The surface this binder covers is a patch of beta strands and adjoining loops, where aromatic and aliphatic side chains lie among charged ones. It belongs to an inhibitor I9 domain-containing protein from Fusarium, possibly a single domain of that protein, and the binder is a nanobody.

The target sequence is: MACQAPLLNDDLPSKDRVKDSYIVYLRPGYSLDDHANAIQGGLESHIDHVYSFIKEKVVYVAVSVDKTLLAAIRADPKVEKVEVQGSVNPAAA

The starting nanobody is: QVQLVESGGGLVQAGGSLRLSCAASGRTSNIFAMGWFRQAPGKEREFVAVVLWIGGFTDYAHSVKGRFTISRDNAKNTVYLQMNSLKPEDTAVYYCAVEIREYRGRSLHYWGQGTQVTVSS

Predicted structure:
Amino acid sequence: MACQAPLLNDDLPSKDRVKDSYIVYLRPGYSLDDHANAIQGGLESHIDHVYSFIKEKVVYVAVSVDKTLLAAIRADPKVEKVEVQGSVNPAAA
Amino acid sequence: QVQLVESGGGLVQAGGSLRLSCAASGRTSNIFAMGWFRQAPGKEREFVAVVLWIGGFTDYAHSVKGRFTISRDNAKNTVYLQMNSLKPEDTAVYYCAVEIREYRGRSLHYWGQGTQVTVSS
Repeated sequence: MACQAPLLNDDLPSKDRVKDSYIVYLRPGYSLDDHANAIQGGLESHIDHVYSFIKEKVVYVAVSVDKTLLAAIRADPKVEKVEVQGSVNPAAA
Repeated sequence: QVQLVESGGGLVQAGGSLRLSCAASGRTSNIFAMGWFRQAPGKEREFVAVVLWIGGFTDYAHSVKGRFTISRDNAKNTVYLQMNSLKPEDTAVYYCAVEIREYRGRSLHYWGQGTQVTVSS
């Protein structure tokens, strides 16, 4: 039976995370286009960034992700994991 | 406009260590990732390591995994590469790179001038 991709850092407090924003890690060899097609529409308007320096797999930032979209992303069997996007919190100067 | 200032290169014997630093300055409010690439004479530039600025995920080229460690200091917009157990095949010019949001849906890449690392046997 297929399982949902793990959701990491979901326990971060709101001050340490970006609301409704996730980093999505695709398995090696899986394209963003195939992923978008697998979850049936609308993903592209939620893609904030695709990391270009990572060579072995596609990693992207999704924004404005509601509960339904998050579940759809996690249900794609070729999504390796999903992570709550932590906020940048600069150390005191 | 973003400037990258690299430091820490030099000559070292095989088995030795070096630590590279790269500080980003200018318009730096929206860094997506910073990383290191290298280019040996007669070869294409190759990926070495990357750290995602938010979330902190790191990734490494297979050839350096376990020997090199990338780290970041978000407050100083600085990335580091600790290089241990250096081998002659690590000899290259090492380039710092940054991926920065230009505006929504668009990013730009900036590259440093490079710093020479030479590992003698």

Every structure and verdict here comes from a prediction model, and nothing is measured by experiment. Residues are numbered sequentially along each chain, without an antibody numbering scheme. Each step is compared with the baseline, the best design so far, and its replacements, always in the binder, are kept only if they improve on it.

What happens when Phe32Leu is made in CDR1? Predicted affinity stays about level, and the baseline stands. Phenylalanine lies against the target's His49 and Tyr51, whereas the smaller leucine reaches only His49. The ring's contact with Tyr51 therefore seems dispensable.

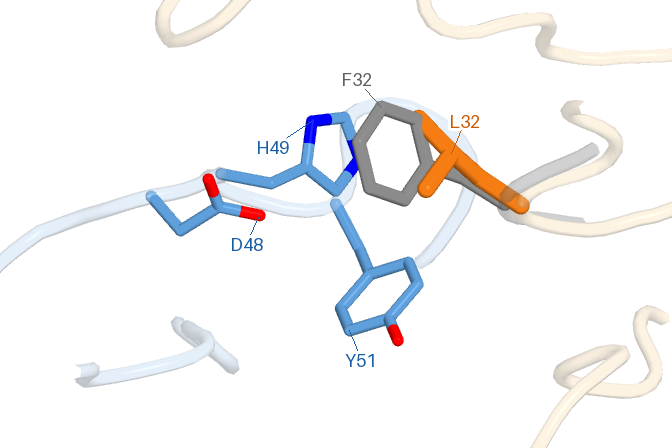
Phe32Leu beside the target's Asp48, His49 and Tyr51, with the old side chain gray, the new one orange and target residues blue. Here and below, any dashes link polar atoms that lie close in one sampled model; the text goes by what most predictions agree on, which may be fewer bonds.

How does the design respond to Ile54Tyr in CDR2 together with Glu99Ser in CDR3? The pair is strongly disfavored by the calculation and is dropped. In the baseline, the binder's Ile54 touches the target's Gln85 and Val88, while Glu99 hydrogen bonds to His49 and Ser52 and rests against Phe53. The model cannot place the variant reliably. Serine is probably too short to make glutamate's bonds, but this step cannot separate the two replacements.

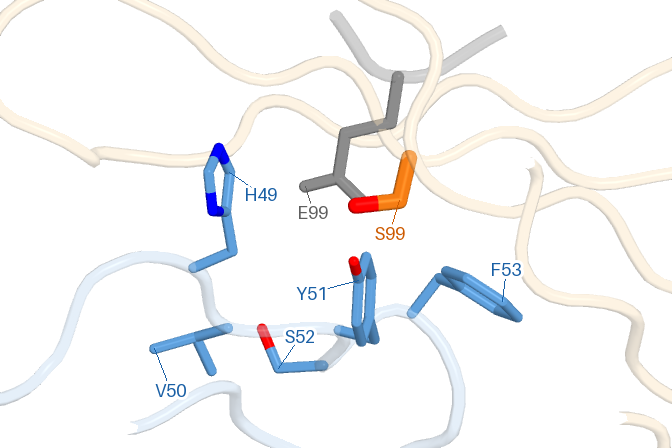
Glu99Ser with the target's His49, Tyr51, Ser52 and Phe53.

What if that CDR2 side chain is removed altogether, with Ile54Gly? The modelled interaction is essentially unchanged, so isoleucine stays. Its contacts with the target's Gln85 and Val88 give way to a hydrogen bond between the backbones of the new glycine and the target's Gly86. The backbone of the binder's Gly56 also bonds to the target's Glu83. These polar gains may offset the lost packing.

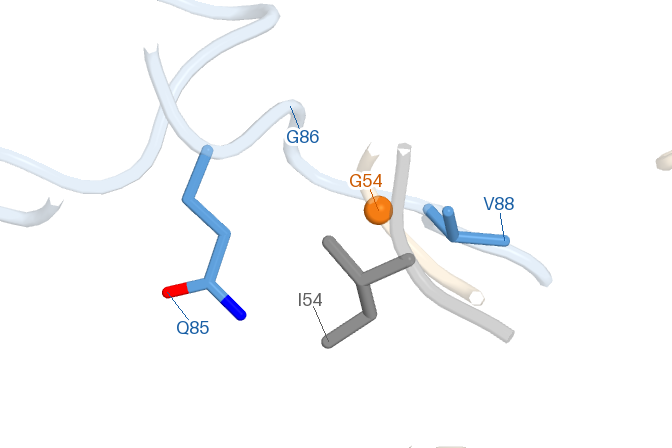
Ile54Gly with the target's Gln85, Gly86 and Val88.

Where does Leu52Phe in CDR2, combined with Glu99Ile, Ser107Ile and His109Tyr in CDR3, leave us? The variant is expected to be a much weaker binder, and we set it aside. Leu52 normally nestles against the target's Tyr51 and Ile54, His109 bonds to Ser52 and touches Phe53, and Ser107 only grazes His49. No dependable complex emerges to show the new contacts. Isoleucine cannot reproduce the side-chain hydrogen bonds of Glu99, a plausible cause, though any of the four could contribute.

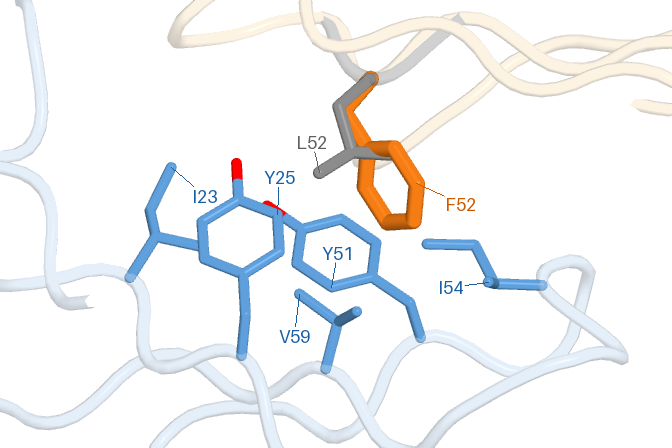
Leu52Phe, with the variant laid onto the earlier design's pose, near the target's Tyr25, Tyr51 and Ile54.

What comes of Phe32Met in CDR1, Phe57Ile and Asp59Ser in CDR2, and Val98Arg in CDR3? The set is inferior by the score and is not kept. It removes the ring that meets the target's His49 and Tyr51, and the ring that meets its Tyr25 and Ile54. It also takes a negative charge away from near the target's Glu56, and puts a long, positive side chain where valine just brushes Phe53. The resulting placement is too uncertain to say which change does the harm.

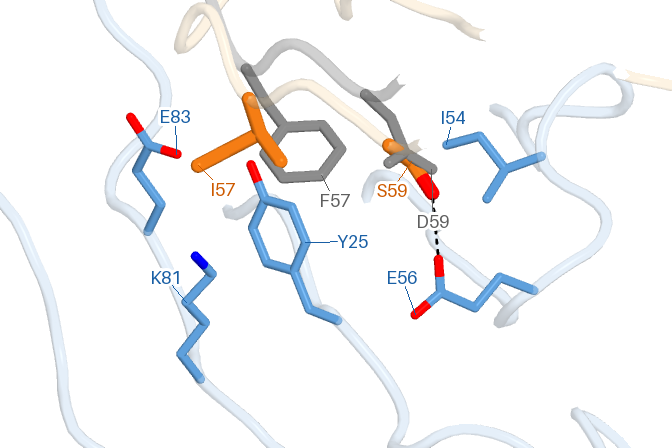
Phe57Ile and Asp59Ser with the target's Tyr25, Ile54 and Glu56.

What does Ser107Val do alone in CDR3? The calculation shows no real preference, and serine remains. Valine turns a glancing contact with the target's His49 into proper packing, and the binder's Arg101 gains a hydrogen bond to the backbone of the target's Asp48. An added contact, then, need not improve the prediction.

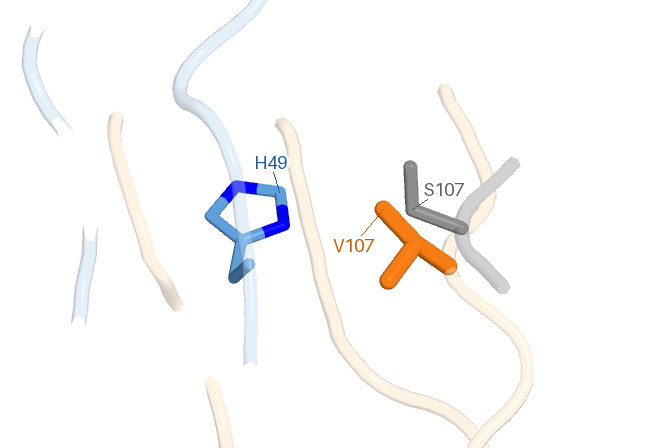
Ser107Val next to the target's His49.

And Glu99Asp, also in CDR3? Predicted affinity falls sharply, and the baseline holds. Glutamate bonds to the target's His49 and to both the side chain and backbone of Ser52, while lying against Phe53. With aspartate, the model finds no convincing way to dock the binder. The charge is the same but the side chain is one carbon shorter, so reach appears essential. Losing this network could also account for the earlier variants carrying serine or isoleucine here.

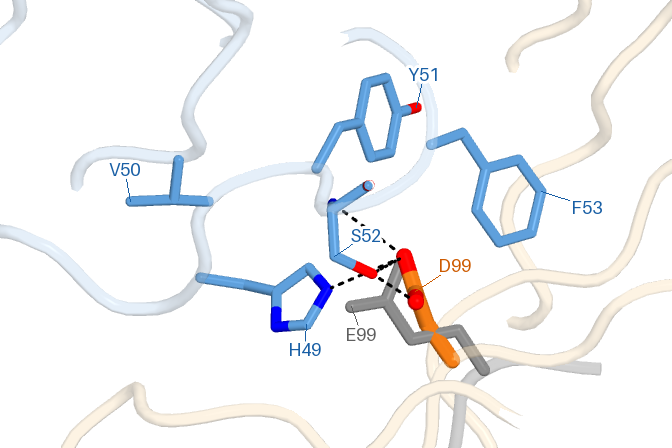
Glu99Asp with the target's His49, Tyr51, Ser52 and Phe53.

How do Ala33Thr in CDR1, Leu52Tyr in CDR2, and Val98Phe and Ser107Leu in CDR3 fare together? The modelled interaction gets much weaker, and all four are discarded. Each enlarges a side chain. Ala33 and Leu52 already sit against the target's Tyr51, while Val98 and Ser107 skim its Phe53 and His49. Crowding is a reasonable guess, but the new arrangement cannot be trusted. Both variants with an aromatic residue at binder position 52 do badly, though neither isolates it.

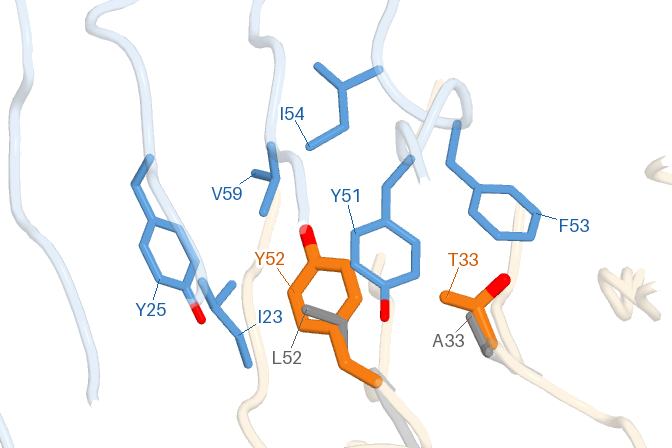
Leu52Tyr and Ala33Thr with the target's Tyr51, Phe53 and Ile54.

What is the effect of Phe57Tyr in CDR2? It is favored by the calculation and becomes the baseline. The ring keeps its contacts with the target's Tyr25 and Ile54, and the residue now also hydrogen bonds to the target's Glu56. Tyrosine seems to suit this boundary between nonpolar and charged surface, since it adds a polar group without giving up the packing.

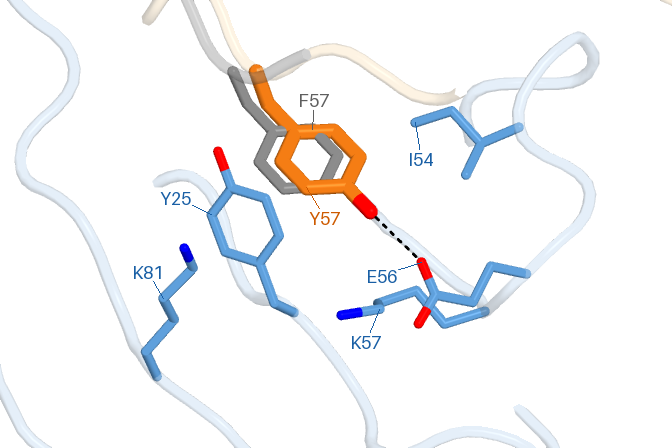
Phe57Tyr with the target's Tyr25, Ile54, Glu56 and Lys57.

What follows from Gly35Ala in CDR1 with Arg104Pro in CDR3? Predicted affinity rises, and both are carried forward. Glycine has no steady contact, but alanine's methyl group meets the target's Phe53, joining the binder's Phe37, Val50 and Ala97 around that ring. Proline gives up arginine's faint contact with the target's Asp48, and the binder's Ile54 leaves the target's Val88. Alanine may fill a small gap and proline may stiffen the loop, but we cannot divide the credit.

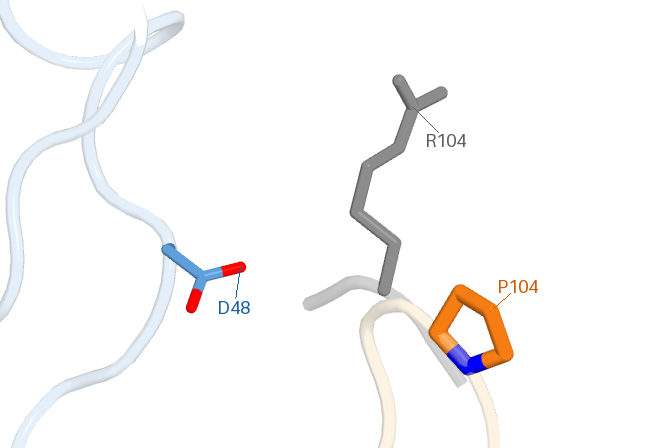
Arg104Pro near the target's Asp48.

Now, what about Phe32Gln in CDR1 with Arg101Tyr in CDR3? This design is far inferior by the score, so we keep the baseline. Glutamine preserves the contacts with the target's His49 and Tyr51. Tyrosine hydrogen bonds to the target's Asp48 and lies against it and His49, but cannot form arginine's salt bridge. The lost charge pair is the likelier culprit, although two things change at once.

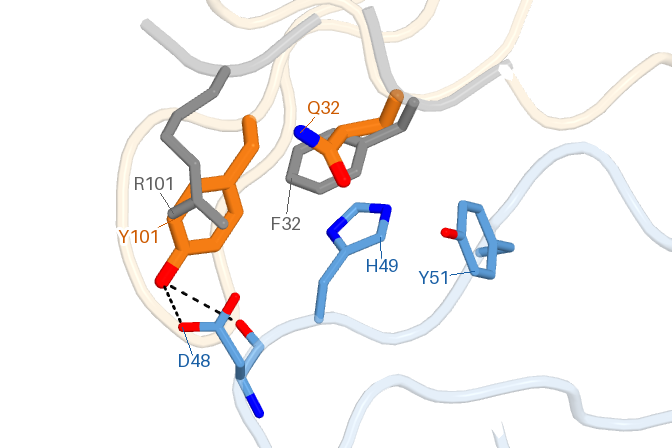
Phe32Gln and Arg101Tyr with the target's Asp48, His49 and Tyr51.

How does Gly55Asn in CDR2 turn out? The modelled interaction gets stronger, and this is the new baseline. Glycine scarcely reaches the target's Glu83. Asparagine rests against Ile23 and Glu83 and hydrogen bonds to both Tyr25 and Glu83, while the binder's Ile54 loses a contact with the target's Gly86. A compact amide, able to donate and accept hydrogen bonds, appears well matched to these strands.

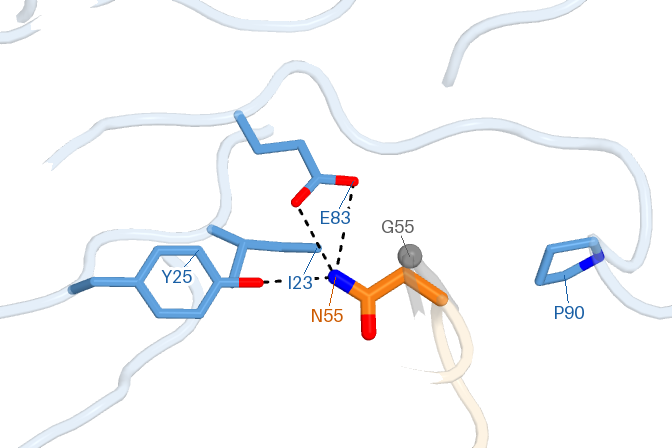
Gly55Asn with the target's Ile23, Tyr25 and Glu83.

What happens with Trp53Tyr and Asn55Tyr, both in CDR2? The variant is expected to bind far more weakly and is left behind. Trp53 has no lasting contact to lose, whereas Asn55 supplies the bonds to the target's Tyr25 and Glu83. The prediction does not settle on a credible complex. A ring may be too large for the asparagine's site, though an effect of position 53 on the loop cannot be excluded.

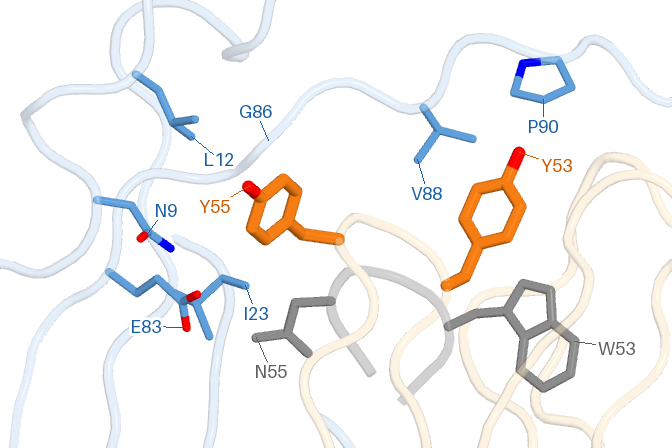
Asn55Tyr and Trp53Tyr with the target's Ile23, Glu83, Gly86 and Val88.

What does Arg101Tyr do by itself? It is heavily disfavored by the calculation, and arginine stays. The salt bridge to the target's Asp48 disappears, and this time tyrosine makes no steady contact. New contacts from the binder's Val50 to the target's Ile54, and from its Asp59 to the target's Glu56, do not compensate. Since tyrosine does poorly whether or not it touches Asp48, the positive charge is probably what counts.

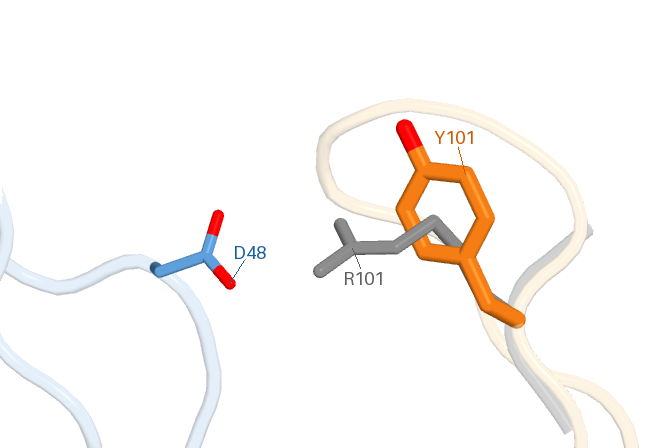
Arg101Tyr near the target's Asp48.

Where do we stand after Phe32Gln in CDR1 with Trp53Leu, Tyr57Lys and Asp59Trp in CDR2? The combination is expected to be a stronger binder and takes over as the baseline. Asp59 holds a negative charge near the target's Glu56, whereas tryptophan spreads over the target's Tyr25, Ile54 and Val59. The binder's new Lys57 still touches Tyr25, but loses tyrosine's contact with Ile54 and its hydrogen bond, by now to the target's Lys57. It also sits near the like charge of the target's Lys81.

Gln32 retains only His49, and Leu53, like the tryptophan before it, stays clear of the target. Elsewhere, the binder's Ile54 gains the target's Val61, Glu99 gains packing with Tyr51 and Ser52, and Asn55 loses its packing with Glu83 but keeps the hydrogen bond. Trading repulsion for burial at binder position 59 is an attractive explanation, but it is not tested alone.

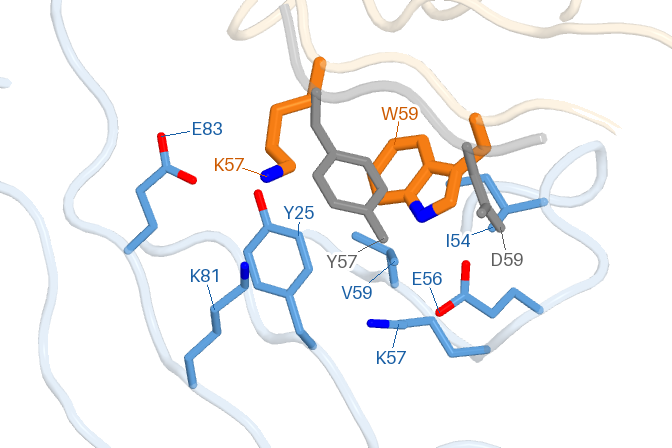
Asp59Trp and Tyr57Lys with the target's Tyr25, Ile54, Glu56, Val59 and Lys81.

How does Gly105Pro in CDR3 compare? The score is about the same, so glycine is retained. Its backbone hydrogen bond to the backbone of the target's Asp48 is exchanged for contact between the proline ring and the target's Ile47. Proline has no backbone NH to donate, and its packing seems roughly to repay the loss.

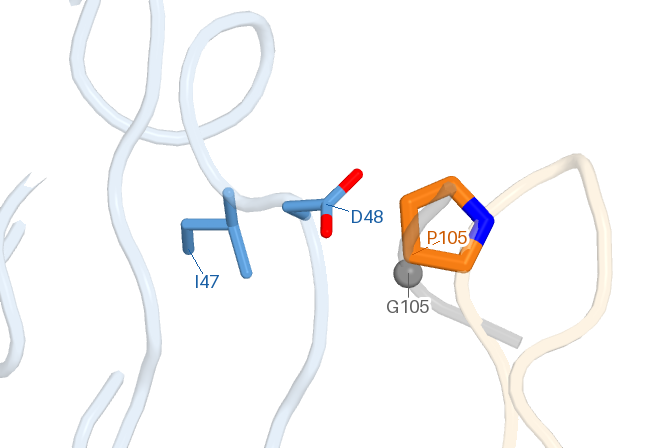
Gly105Pro with the target's Ile47 and Asp48.

What is the result of Asn55His in CDR2? Predicted affinity falls steeply, and asparagine stays. Histidine touches the target's Ile23 and Gln85 but forms neither hydrogen bond to Tyr25 or Glu83. The binder's Leu52 loses the target's Ile54, and the binder's Ile54 loses Ile23 and Val61, although its Lys57 gains a salt bridge to Glu83. Glycine is workable here without those hydrogen bonds, so the ring probably also displaces the loop, which would fit the tyrosine variant too.

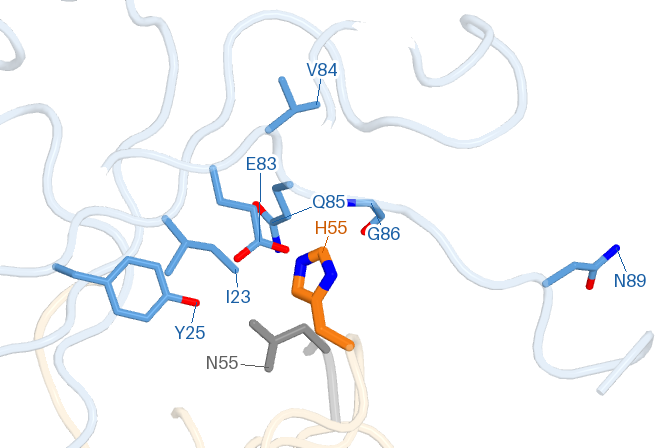
Asn55His with the target's Ile23, Tyr25, Glu83 and Gln85.

What do Ala35Leu in CDR1 and Leu53Glu in CDR2 bring? The modelled interaction gets weaker, and neither is adopted. Glutamate gives binder position 53 new hydrogen bonds to the target's Asn89. Leucine still meets the target's Phe53, and the binder's Phe47 joins it, but Val50 and Ala97 lose that ring and Glu99 loses Tyr51. The larger side chain may push Phe53 out of its seat, though the glutamate could share the blame.

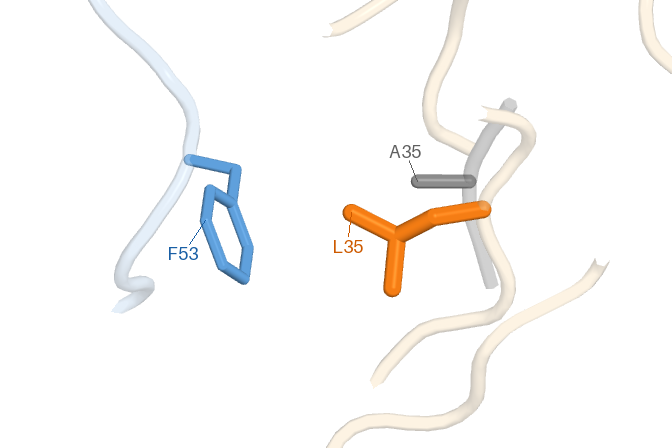
Ala35Leu against the target's Phe53.

The best design overall carries Phe32Gln, Gly35Ala, Trp53Leu, Gly55Asn, Phe57Lys (by way of tyrosine), Asp59Trp and Arg104Pro. It is far superior to the start by the score, and its interface is predicted with confidence.

Its sequence is: QVQLVESGGGLVQAGGSLRLSCAASGRTSNIQAMAWFRQAPGKEREFVAVVLLINGKTWYAHSVKGRFTISRDNAKNTVYLQMNSLKPEDTAVYYCAVEIREYPGRSLHYWGQGTQVTVSS

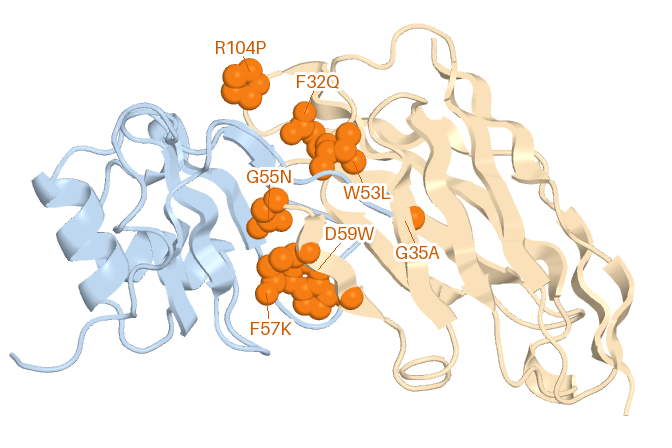
The whole final complex, with the target pale blue, the binder pale orange and side chains that differ from the start as orange spheres.

So what does this target want from a binder? Along its stretch from Asp48 to Phe53, the predictions favor a full-length glutamate at binder position 99, bonding to His49 and Ser52, and an arginine at 101, paired with Asp48. They favor a close-fitting pocket for the target's Phe53, lined by Ala35, Phe37, Val50, Ala97 and His109, with Leu52 alongside against the target's Tyr51 and Ile54. On the neighboring strands, they favor asparagine at binder position 55, bonding to Tyr25 and Glu83, and, on the evidence of a combined step, tryptophan at 59 over the target's Tyr25, Ile54 and Val59.

Binder positions 32, 54, 57, 105 and 107 appear more forgiving. The calculations argue most clearly against shortening Glu99, exchanging Arg101 for tyrosine, or putting a ring at 55. Less certainly, since these changes never come alone, they advise against an aromatic residue at 52 or extra bulk at 35.